Designing a minibinder against a pyrin domain-containing protein

The site on this target, a pyrin domain-containing protein from Euacanthomorphacea (possibly a single domain of it), posed an awkward chemical problem. Its helices and loops mixed positive charges, negative charges and amides with a few hydrophobic side chains, and polar groups are costly to take out of water unless a partner replaces their hydrogen bonds.

Target sequence: MSNSTREELLLRALKDLGDNELKEFKWYLQKSDVLERFPIIPKSRLDKADRPDTVDQMLQTYCENVLEVTKKVLRKLDRNDLVQILIDPNAEPEAGKSWND

Starting binder, 93 residues: SNYLFFQANVGGVTMLIMLDKKTKTLWVGKKRGKSYELELSEEEVELMEKAMRKHGKLLKKALKKLAKRLKKAKDPQKAVEEAVKEVLEKVKQ

Modelled complex:
């Protein structure tokens, strides 16, 4: 997967977060127990970051692992709907059945 | 595709199962809410894929039961693990 595609998927996910969810997203990026082996972006780079700025910081910090980090944080935000989009952006689940054929 | 998704509306919530066949990882939980991660053996991945493709009624029933258990669970991870094991046993029969 290209960096351009990762950038687009991340931005799409962050655009679907409300402002309070974005604050919480950036807060979880500071939590070593959530990030585990991944580095912590300095707080000063995130405090005033809008959604595109946050995408830029994450791409610079996590590189090819950016979507893995994003999924970890989105699960903490209880946004598994967005995790699903990151895994398969063209798939939409149908109620009561598997939709991956 | 290395990923399968199954969802069901049960008791006013949407439950979601995500299977990553490459990493043998399963996530089970609410689409908007908490989810729980399990590692599966190769055999368990095959059984779970079969369940997701051919046993939707079984999965919906299991998710309904699980959703109720999760409301009161002191150990929700264990509750999910037990629910998954039960489904796999029934599919194997």
């Amino acid at each position: 997967m290209s960096n351009s595609t990762r950038e687009e998927l991340l931005l799409r996910a962050l655009k679907d977060l409300g402002d309070n969810e974005l604050k919480e997203f950036k807060w979880y990026l500071q939590k070593s127990d959530v990030l585990e082996r991944f580095p912590i972006i300095p707080k000063s780079r995130l405090d005033k970051a809008d959604r595109p700025d946050t995408v830029d910081q994450m791409l610079q910090t996590y590189c090819e692992n950016v979507l893995e980090v994003t999924k970890k944080v989105l699960r903490k935000l209880d946004r598994n709907d967005l995790v699903q989009i990151l895994i398969d952006p063209n798939a939409e689940p149908e109620a009561g059945k598997s939709w991956n054929d | 595709s290395n990923y399968l998704f199954f969802q069901a509306n049960v008791g006013g919530v949407t439950m979601l199962i995500m299977l990553d066949k490459k990493t043998k990882t399963l996530w089970v939980g609410k689409k908007r809410g908490k989810s729980y991660e399990l590692e599966l053996s190769e055999e368990e991945v095959e059984l779970m894929e079969k369940a997701m493709r051919k046993h939707g009624k079984l999965l919906k029933k299991a998710l309904k039961k699980l959703a109720k258990r999760l409301k009161k669970a002191k150990d929700p991870q264990k509750a999910v693990e037990e629910a998954v094991k039960e489904v796999l046993e029934k599919v194997k029969q």

All the structures and outcomes here were computed, and none was measured in an experiment. Every change was made in the binder, and each variant was built from the best design so far and compared with it.

1. Ser35 to Tyr, in the fourth strand, greatly worsened predicted affinity. The serine had hydrogen-bonded to target Asn80, and with tyrosine the binder could not be placed reliably. The ring probably demanded too much room and carried its hydroxyl too far out.

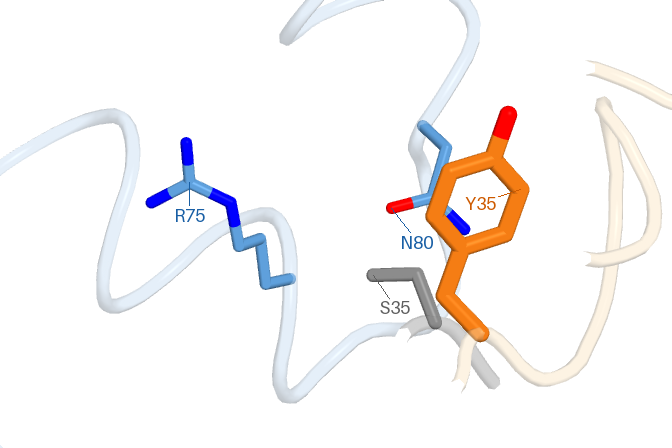
Binder Ser35 to Tyr beside target Arg75 and Asn80, with the old side chain gray, the new one orange and the target's residues blue. The close-ups each come from a single predicted structure, whose polar contacts are dashed; the discussion ignores those that don't recur across predictions.

2. Upon changing loop residue Lys31 to Arg, the complex was predicted to form about as readily. Both residues made backbone hydrogen bonds with target Asn80 and Asp81, which plausibly explained the tolerance. Arginine added a hydrogen bond to target Gln84, while binder Lys34 lost its salt bridge to target Asp78. The change was not kept.

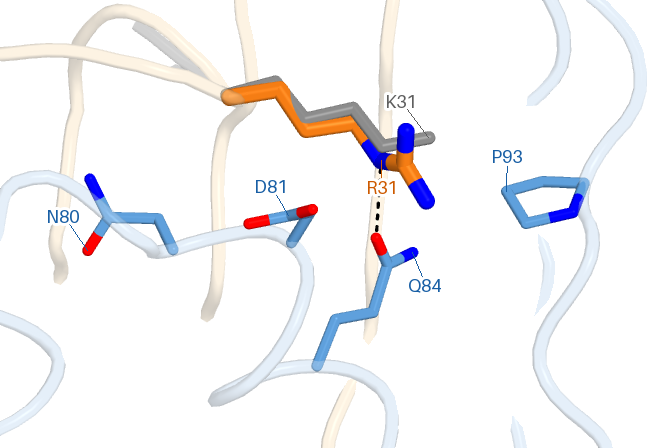
Binder Lys31 to Arg, with target Asn80, Asp81, Gln84 and Pro93.

3. With Ser35 to His, modelled binding worsened. Histidine preserved the hydrogen bond to target Asn80 and also rested against that residue and target Arg75. The extra contact brought no benefit, which suggested that a small side chain suited this position better.

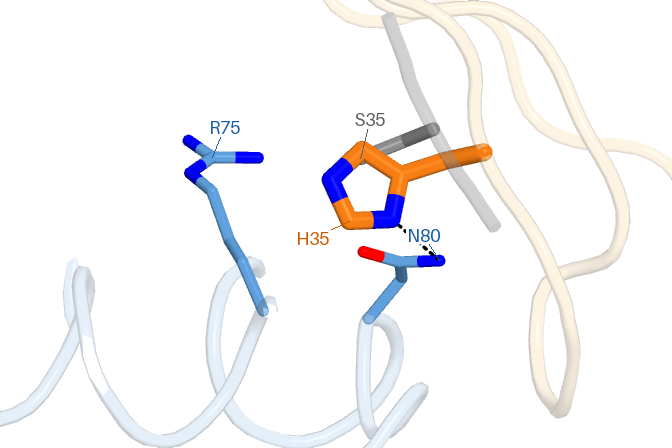
Binder Ser35 to His, with target Arg75 and Asn80.

4. Gln7 to Leu, in the first strand, produced far looser predicted binding than the best design so far. Glutamine had lain against target Pro93, and the leucine variant had no dependable docking arrangement. Losing a polar tip may have mattered, although the proline contact alone did not explain so large an effect.

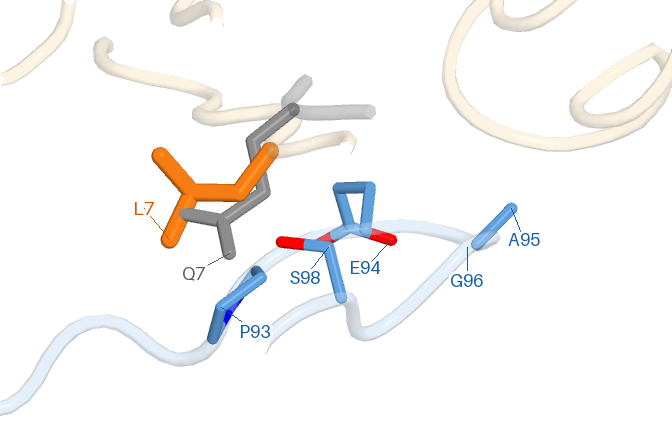
Binder Gln7 to Leu, with target Pro93, Glu94, Ala95 and Gly96.

5. Gln7 to Glu, together with Trp27 to Pro in the third strand, appeared inconsequential for computed binding. Glutamate traded the contact with target Pro93 for hydrogen bonds to target Gln84 and the Glu94 backbone. Proline only grazed target Arg75, where tryptophan had lain against it. A gain may have offset a loss, and neither change was retained.

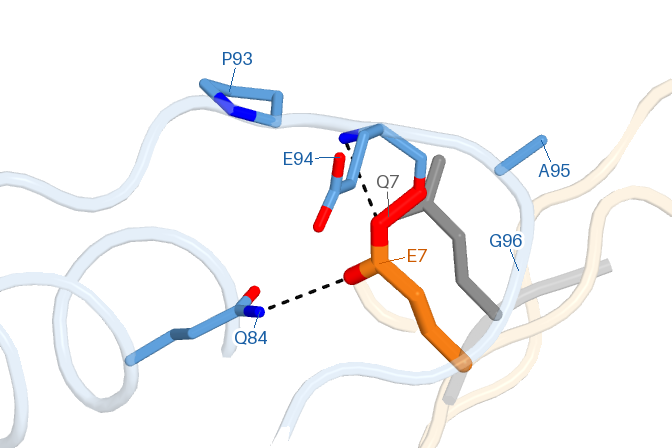
Binder Gln7 to Glu, with target Gln84, Pro93 and Glu94.

6. For the variant combining Gln7 to Phe and Trp27 to Asp, the interface was predicted to bind far worse. Phenylalanine contacted target Gln84 and Pro93, and aspartate formed a salt bridge with target Arg75. The binder shifted, and its Ser35 gained a backbone hydrogen bond to that arginine. These attractive-looking contacts did not account for the decline.

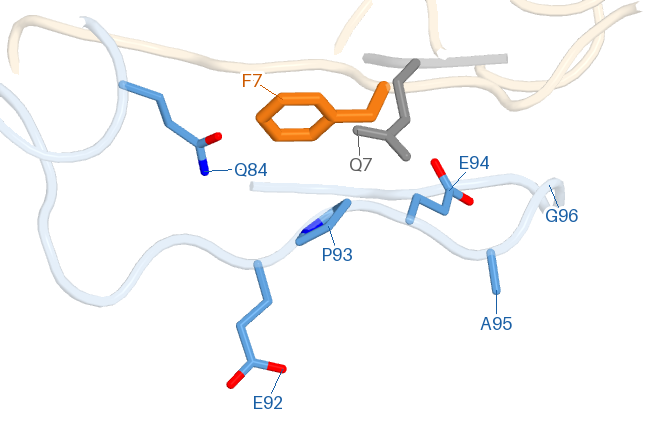
Binder Gln7 to Phe, with target Gln84, Glu92, Pro93 and Glu94.

7. Phe5 to Leu in the first strand and Met18 to Leu in the second sharply lowered predicted affinity. Phenylalanine had covered target Gln84, Ile87 and Asp88, and methionine had touched target Val83. No trustworthy complex emerged, so hydrophobic character alone was apparently insufficient at one or both positions.

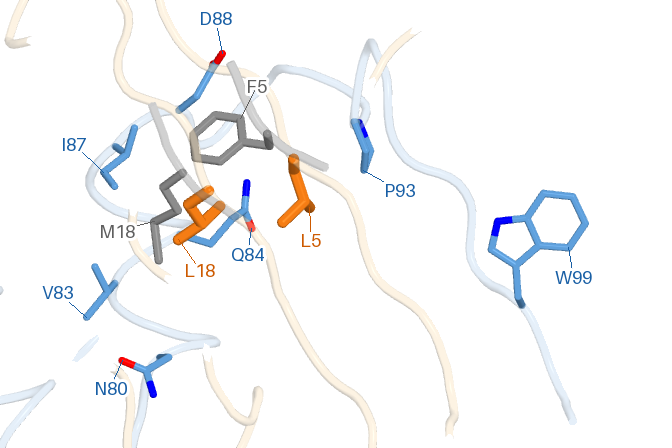
Binder Phe5 to Leu and Met18 to Leu, with target Val83, Gln84, Ile87 and Asp88.

8. Upon changing Phe5 to Tyr and loop residue Arg32 to Asn, the complex was expected to form much less readily. Arginine had made a salt bridge with target Asp81, despite lying near the positive target Arg79. Losing that bridge could have hurt, but the variant's placement was uncertain and the two changes could not be separated.

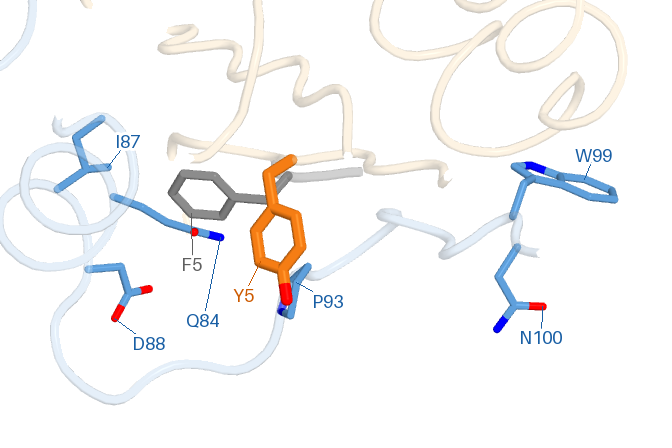
Binder Phe5 to Tyr, with target Gln84, Ile87 and Asp88.

9. With Trp27 to Gln and Ser35 to Tyr, modelled binding worsened greatly. The original residues had engaged target Arg75 and Asn80, respectively, and the variant found no convincing fit. Tyr35 alone had done similar damage, so little could be learned about Gln27.

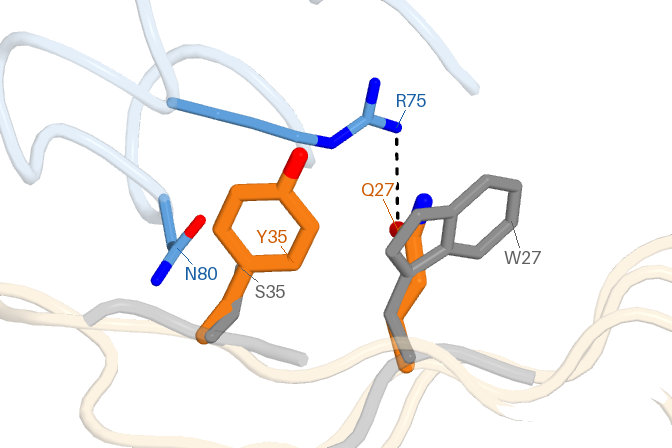
Binder Ser35 to Tyr and Trp27 to Gln, with target Arg75 and Asn80.

10. Leu4 to Ala in the first strand, with Met18 to Gln, produced tighter predicted binding than the starting design. Where methionine had touched target Val83, glutamine hydrogen-bonded to target Arg75 and Gln84. Position 4 had no persistent target contact before or after. Binder Phe5 lost its contact with target Ile87, and binder Lys34 its salt bridge to target Asp78. An amide, able to donate and accept hydrogen bonds, plausibly suited these polar neighbours, though neither change was tested alone. Both were carried forward.

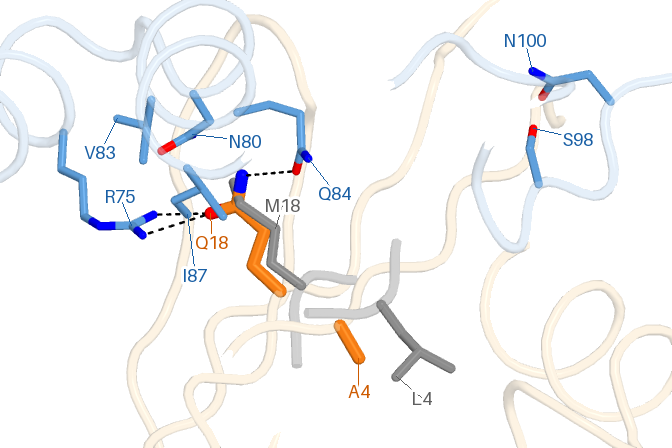
Binder Met18 to Gln and Leu4 to Ala, with target Arg75, Asn80, Val83 and Gln84.

11. Arg32 to Leu with Ser35 to Arg appeared highly detrimental to computed binding. The pair removed the side chains that had formed the salt bridge to target Asp81 and the hydrogen bond to target Asn80, and the binder's position became uncertain. Either loss, or the bulk of the new arginine, could have been responsible.

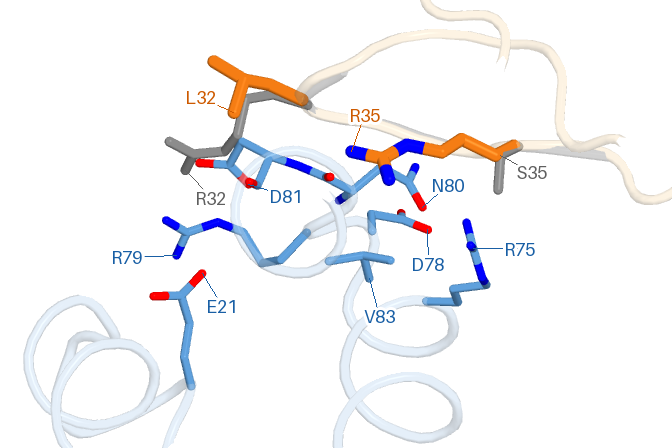
Binder Ser35 to Arg and Arg32 to Leu, laid onto the earlier design's pose, with target Arg75, Arg79, Asn80 and Asp81.

12. For the Tyr3 to Ile variant, altered in the first strand, predicted binding was far worse. Isoleucine kept the contact with target Ile87 but could not reproduce tyrosine's hydrogen bond to target Lys71. Binder Lys34 regained contact with target Asp78 without making up the difference. Position 3 seemed to need a polar group as well as carbon to pack with.

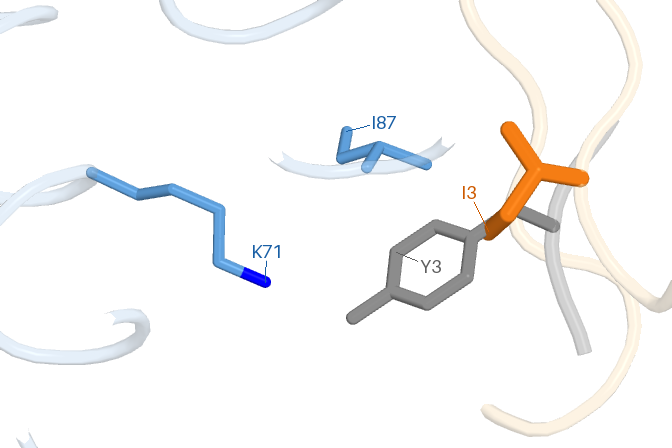
Binder Tyr3 to Ile, with target Lys71 and Ile87.

13. Tyr3 to Phe, with Gly33 to Lys in the loop, steeply reduced predicted affinity. Phenylalanine lacked the hydroxyl that had reached target Lys71. Glycine had made backbone hydrogen bonds with target Asp78 and Asn80, perhaps using a conformation difficult for lysine. No reliable complex was obtained, and either change could have been at fault.

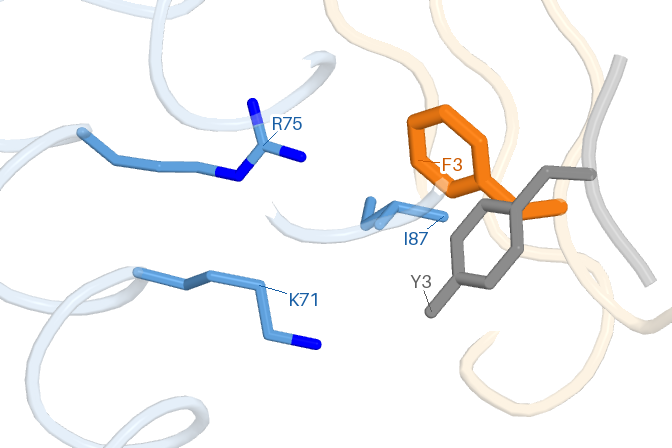
Binder Tyr3 to Phe, with target Lys71, Arg75 and Ile87.

14. Upon changing Phe5 to Tyr and second-strand Leu16 to Val, the complex was predicted to form more readily. The ring at position 5 stayed against target Gln84 and exchanged target Ala91 for Asp88. Leucine had pressed on target Asn80, whereas valine only brushed it and Gln84, and binder Gln7 gained a hydrogen bond to target Gln84. A more polar ring, reduced crowding or both may have helped. The pair was kept, and it showed that Tyr5 was not harmful in every setting.

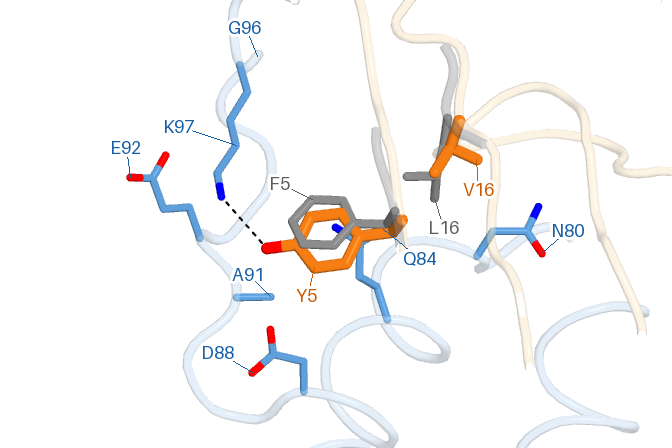
Binder Phe5 to Tyr and Leu16 to Val, with target Asn80, Gln84, Asp88 and Ala91.

15. With Tyr3 to Glu, modelled binding improved. In the best design so far, tyrosine had touched target Ile87 but no longer hydrogen-bonded to target Lys71. Glutamate held the Ile87 contact and formed a salt bridge with the lysine, the likeliest source of the gain. Binder Ala4 and Glu49 also came against target Trp99, and binder Gln18 against target Val83. The change was carried forward.

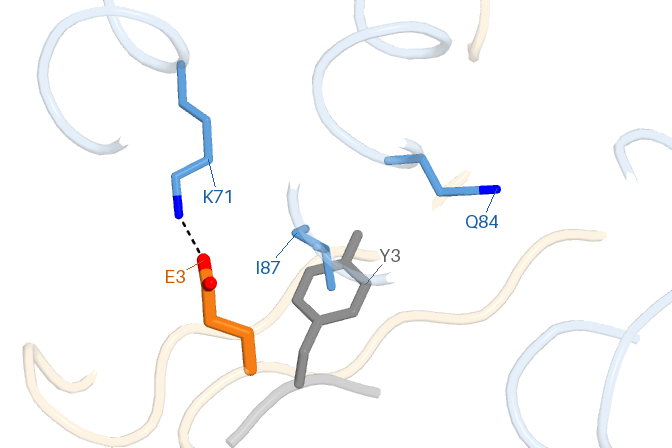
Binder Tyr3 to Glu, with target Lys71, Gln84 and Ile87.

16. Gln18 to Ala, with Lys30 to Arg in the third strand, produced much looser predicted binding than the best design so far. Glutamine had hydrogen-bonded to target Arg75 and the Asn80 backbone while lying against Val83 and Ile87; alanine scarcely reached Arg75 and Ile87. Binder Tyr5 lost contact with target Asp88 but gained a backbone hydrogen bond with target Ser98, and binder Gln7 lost its bond to target Gln84. Because position 30 kept its backbone hydrogen bond to target Asn80, shortening Gln18 was the more plausible cause, though unproven.

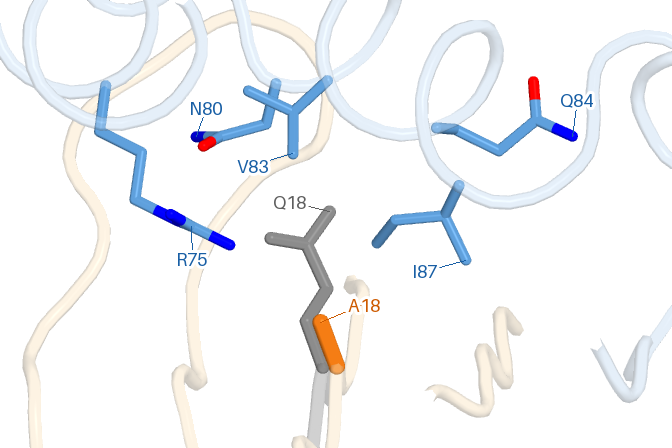
Binder Gln18 to Ala, with target Arg75, Asn80, Val83 and Ile87.

17. Ser35 to Arg, with Arg53 to Leu in the first helix, appeared strongly detrimental to computed binding. Arg53 had only skimmed target Trp99, whereas Ser35 had hydrogen-bonded to target Asn80. The variant could not be docked with any certainty. This fitted the poor showing of every larger residue tried at position 35, without clearing Leu53.

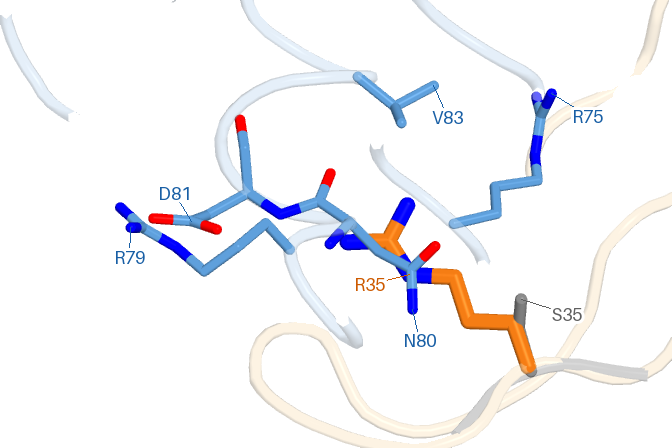
Binder Ser35 to Arg, laid onto the earlier design's pose, with target Arg75, Arg79 and Asn80.

18. For the variant with Ala8 to Gly in the first strand and Lys85 to Glu in the binder's third helix, predicted binding was about the same. Neither position contacted the target consistently, before or after, which probably explained the indifference. Binder Glu49 lost its contact with target Trp99 at no evident cost. The changes were not kept.

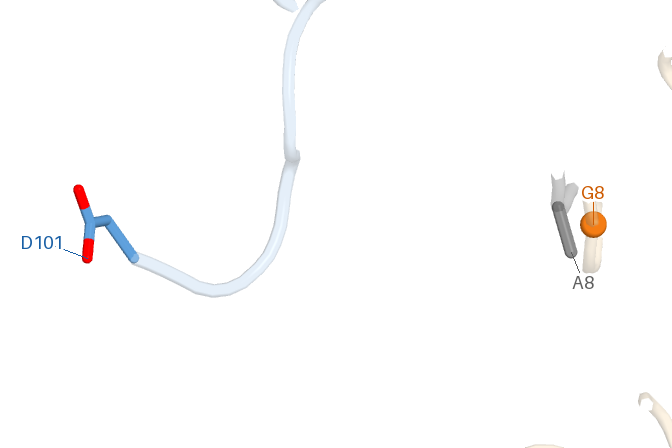
Binder Ala8 to Gly, with target Asp101.

The best design overall was variant 15, which carried Tyr3 to Glu, Leu4 to Ala, Phe5 to Tyr, Leu16 to Val and Met18 to Gln. It was predicted to bind far better than the starting design, and its interface was modelled with confidence.

Final sequence: SNEAYFQANVGGVTMVIQLDKKTKTLWVGKKRGKSYELELSEEEVELMEKAMRKHGKLLKKALKKLAKRLKKAKDPQKAVEEAVKEVLEKVKQ

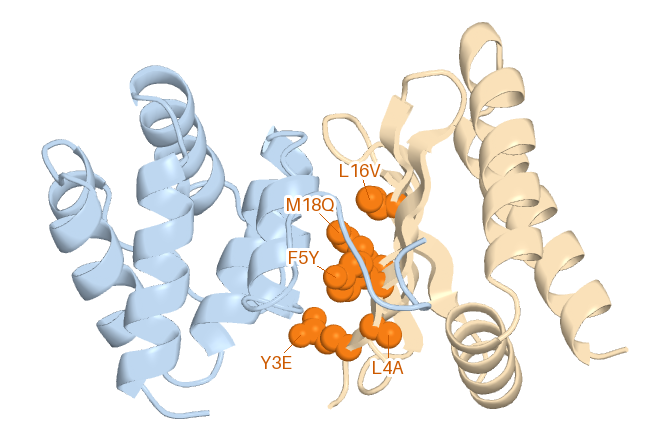
The whole final complex, with the target pale blue, the binder pale orange and the side chains that differ from the start as orange spheres.

Taken together, the predictions favored side chains that offered this target both a polar end and some surface to pack with. The clearest case was glutamate at binder position 3, pairing with target Lys71 while touching Ile87. Glutamine at 18 joined target Arg75 and Asn80 to the hydrophobic Val83 and Ile87, and tyrosine at 5 covered target Gln84 and Asp88, although these arrived alongside smaller residues at 4 and 16 and shared the credit with them.

The favored design also retained a polar residue at binder position 7 for target Gln84, tryptophan at 27 against target Arg75, and a small serine at 35 for target Asn80. The backbone of binder residues 30 to 33 hydrogen-bonded to target Asp78, Asn80 and Asp81, with binder Arg32 adding a salt bridge to Asp81, while binder Ala4, Glu49 and Met52 met target Trp99. The predictions argued most directly against bulk at 35 and purely hydrophobic side chains at 3 and 7. From paired changes only, they also cautioned against shortening binder Gln18 or replacing its Arg32 or Gly33.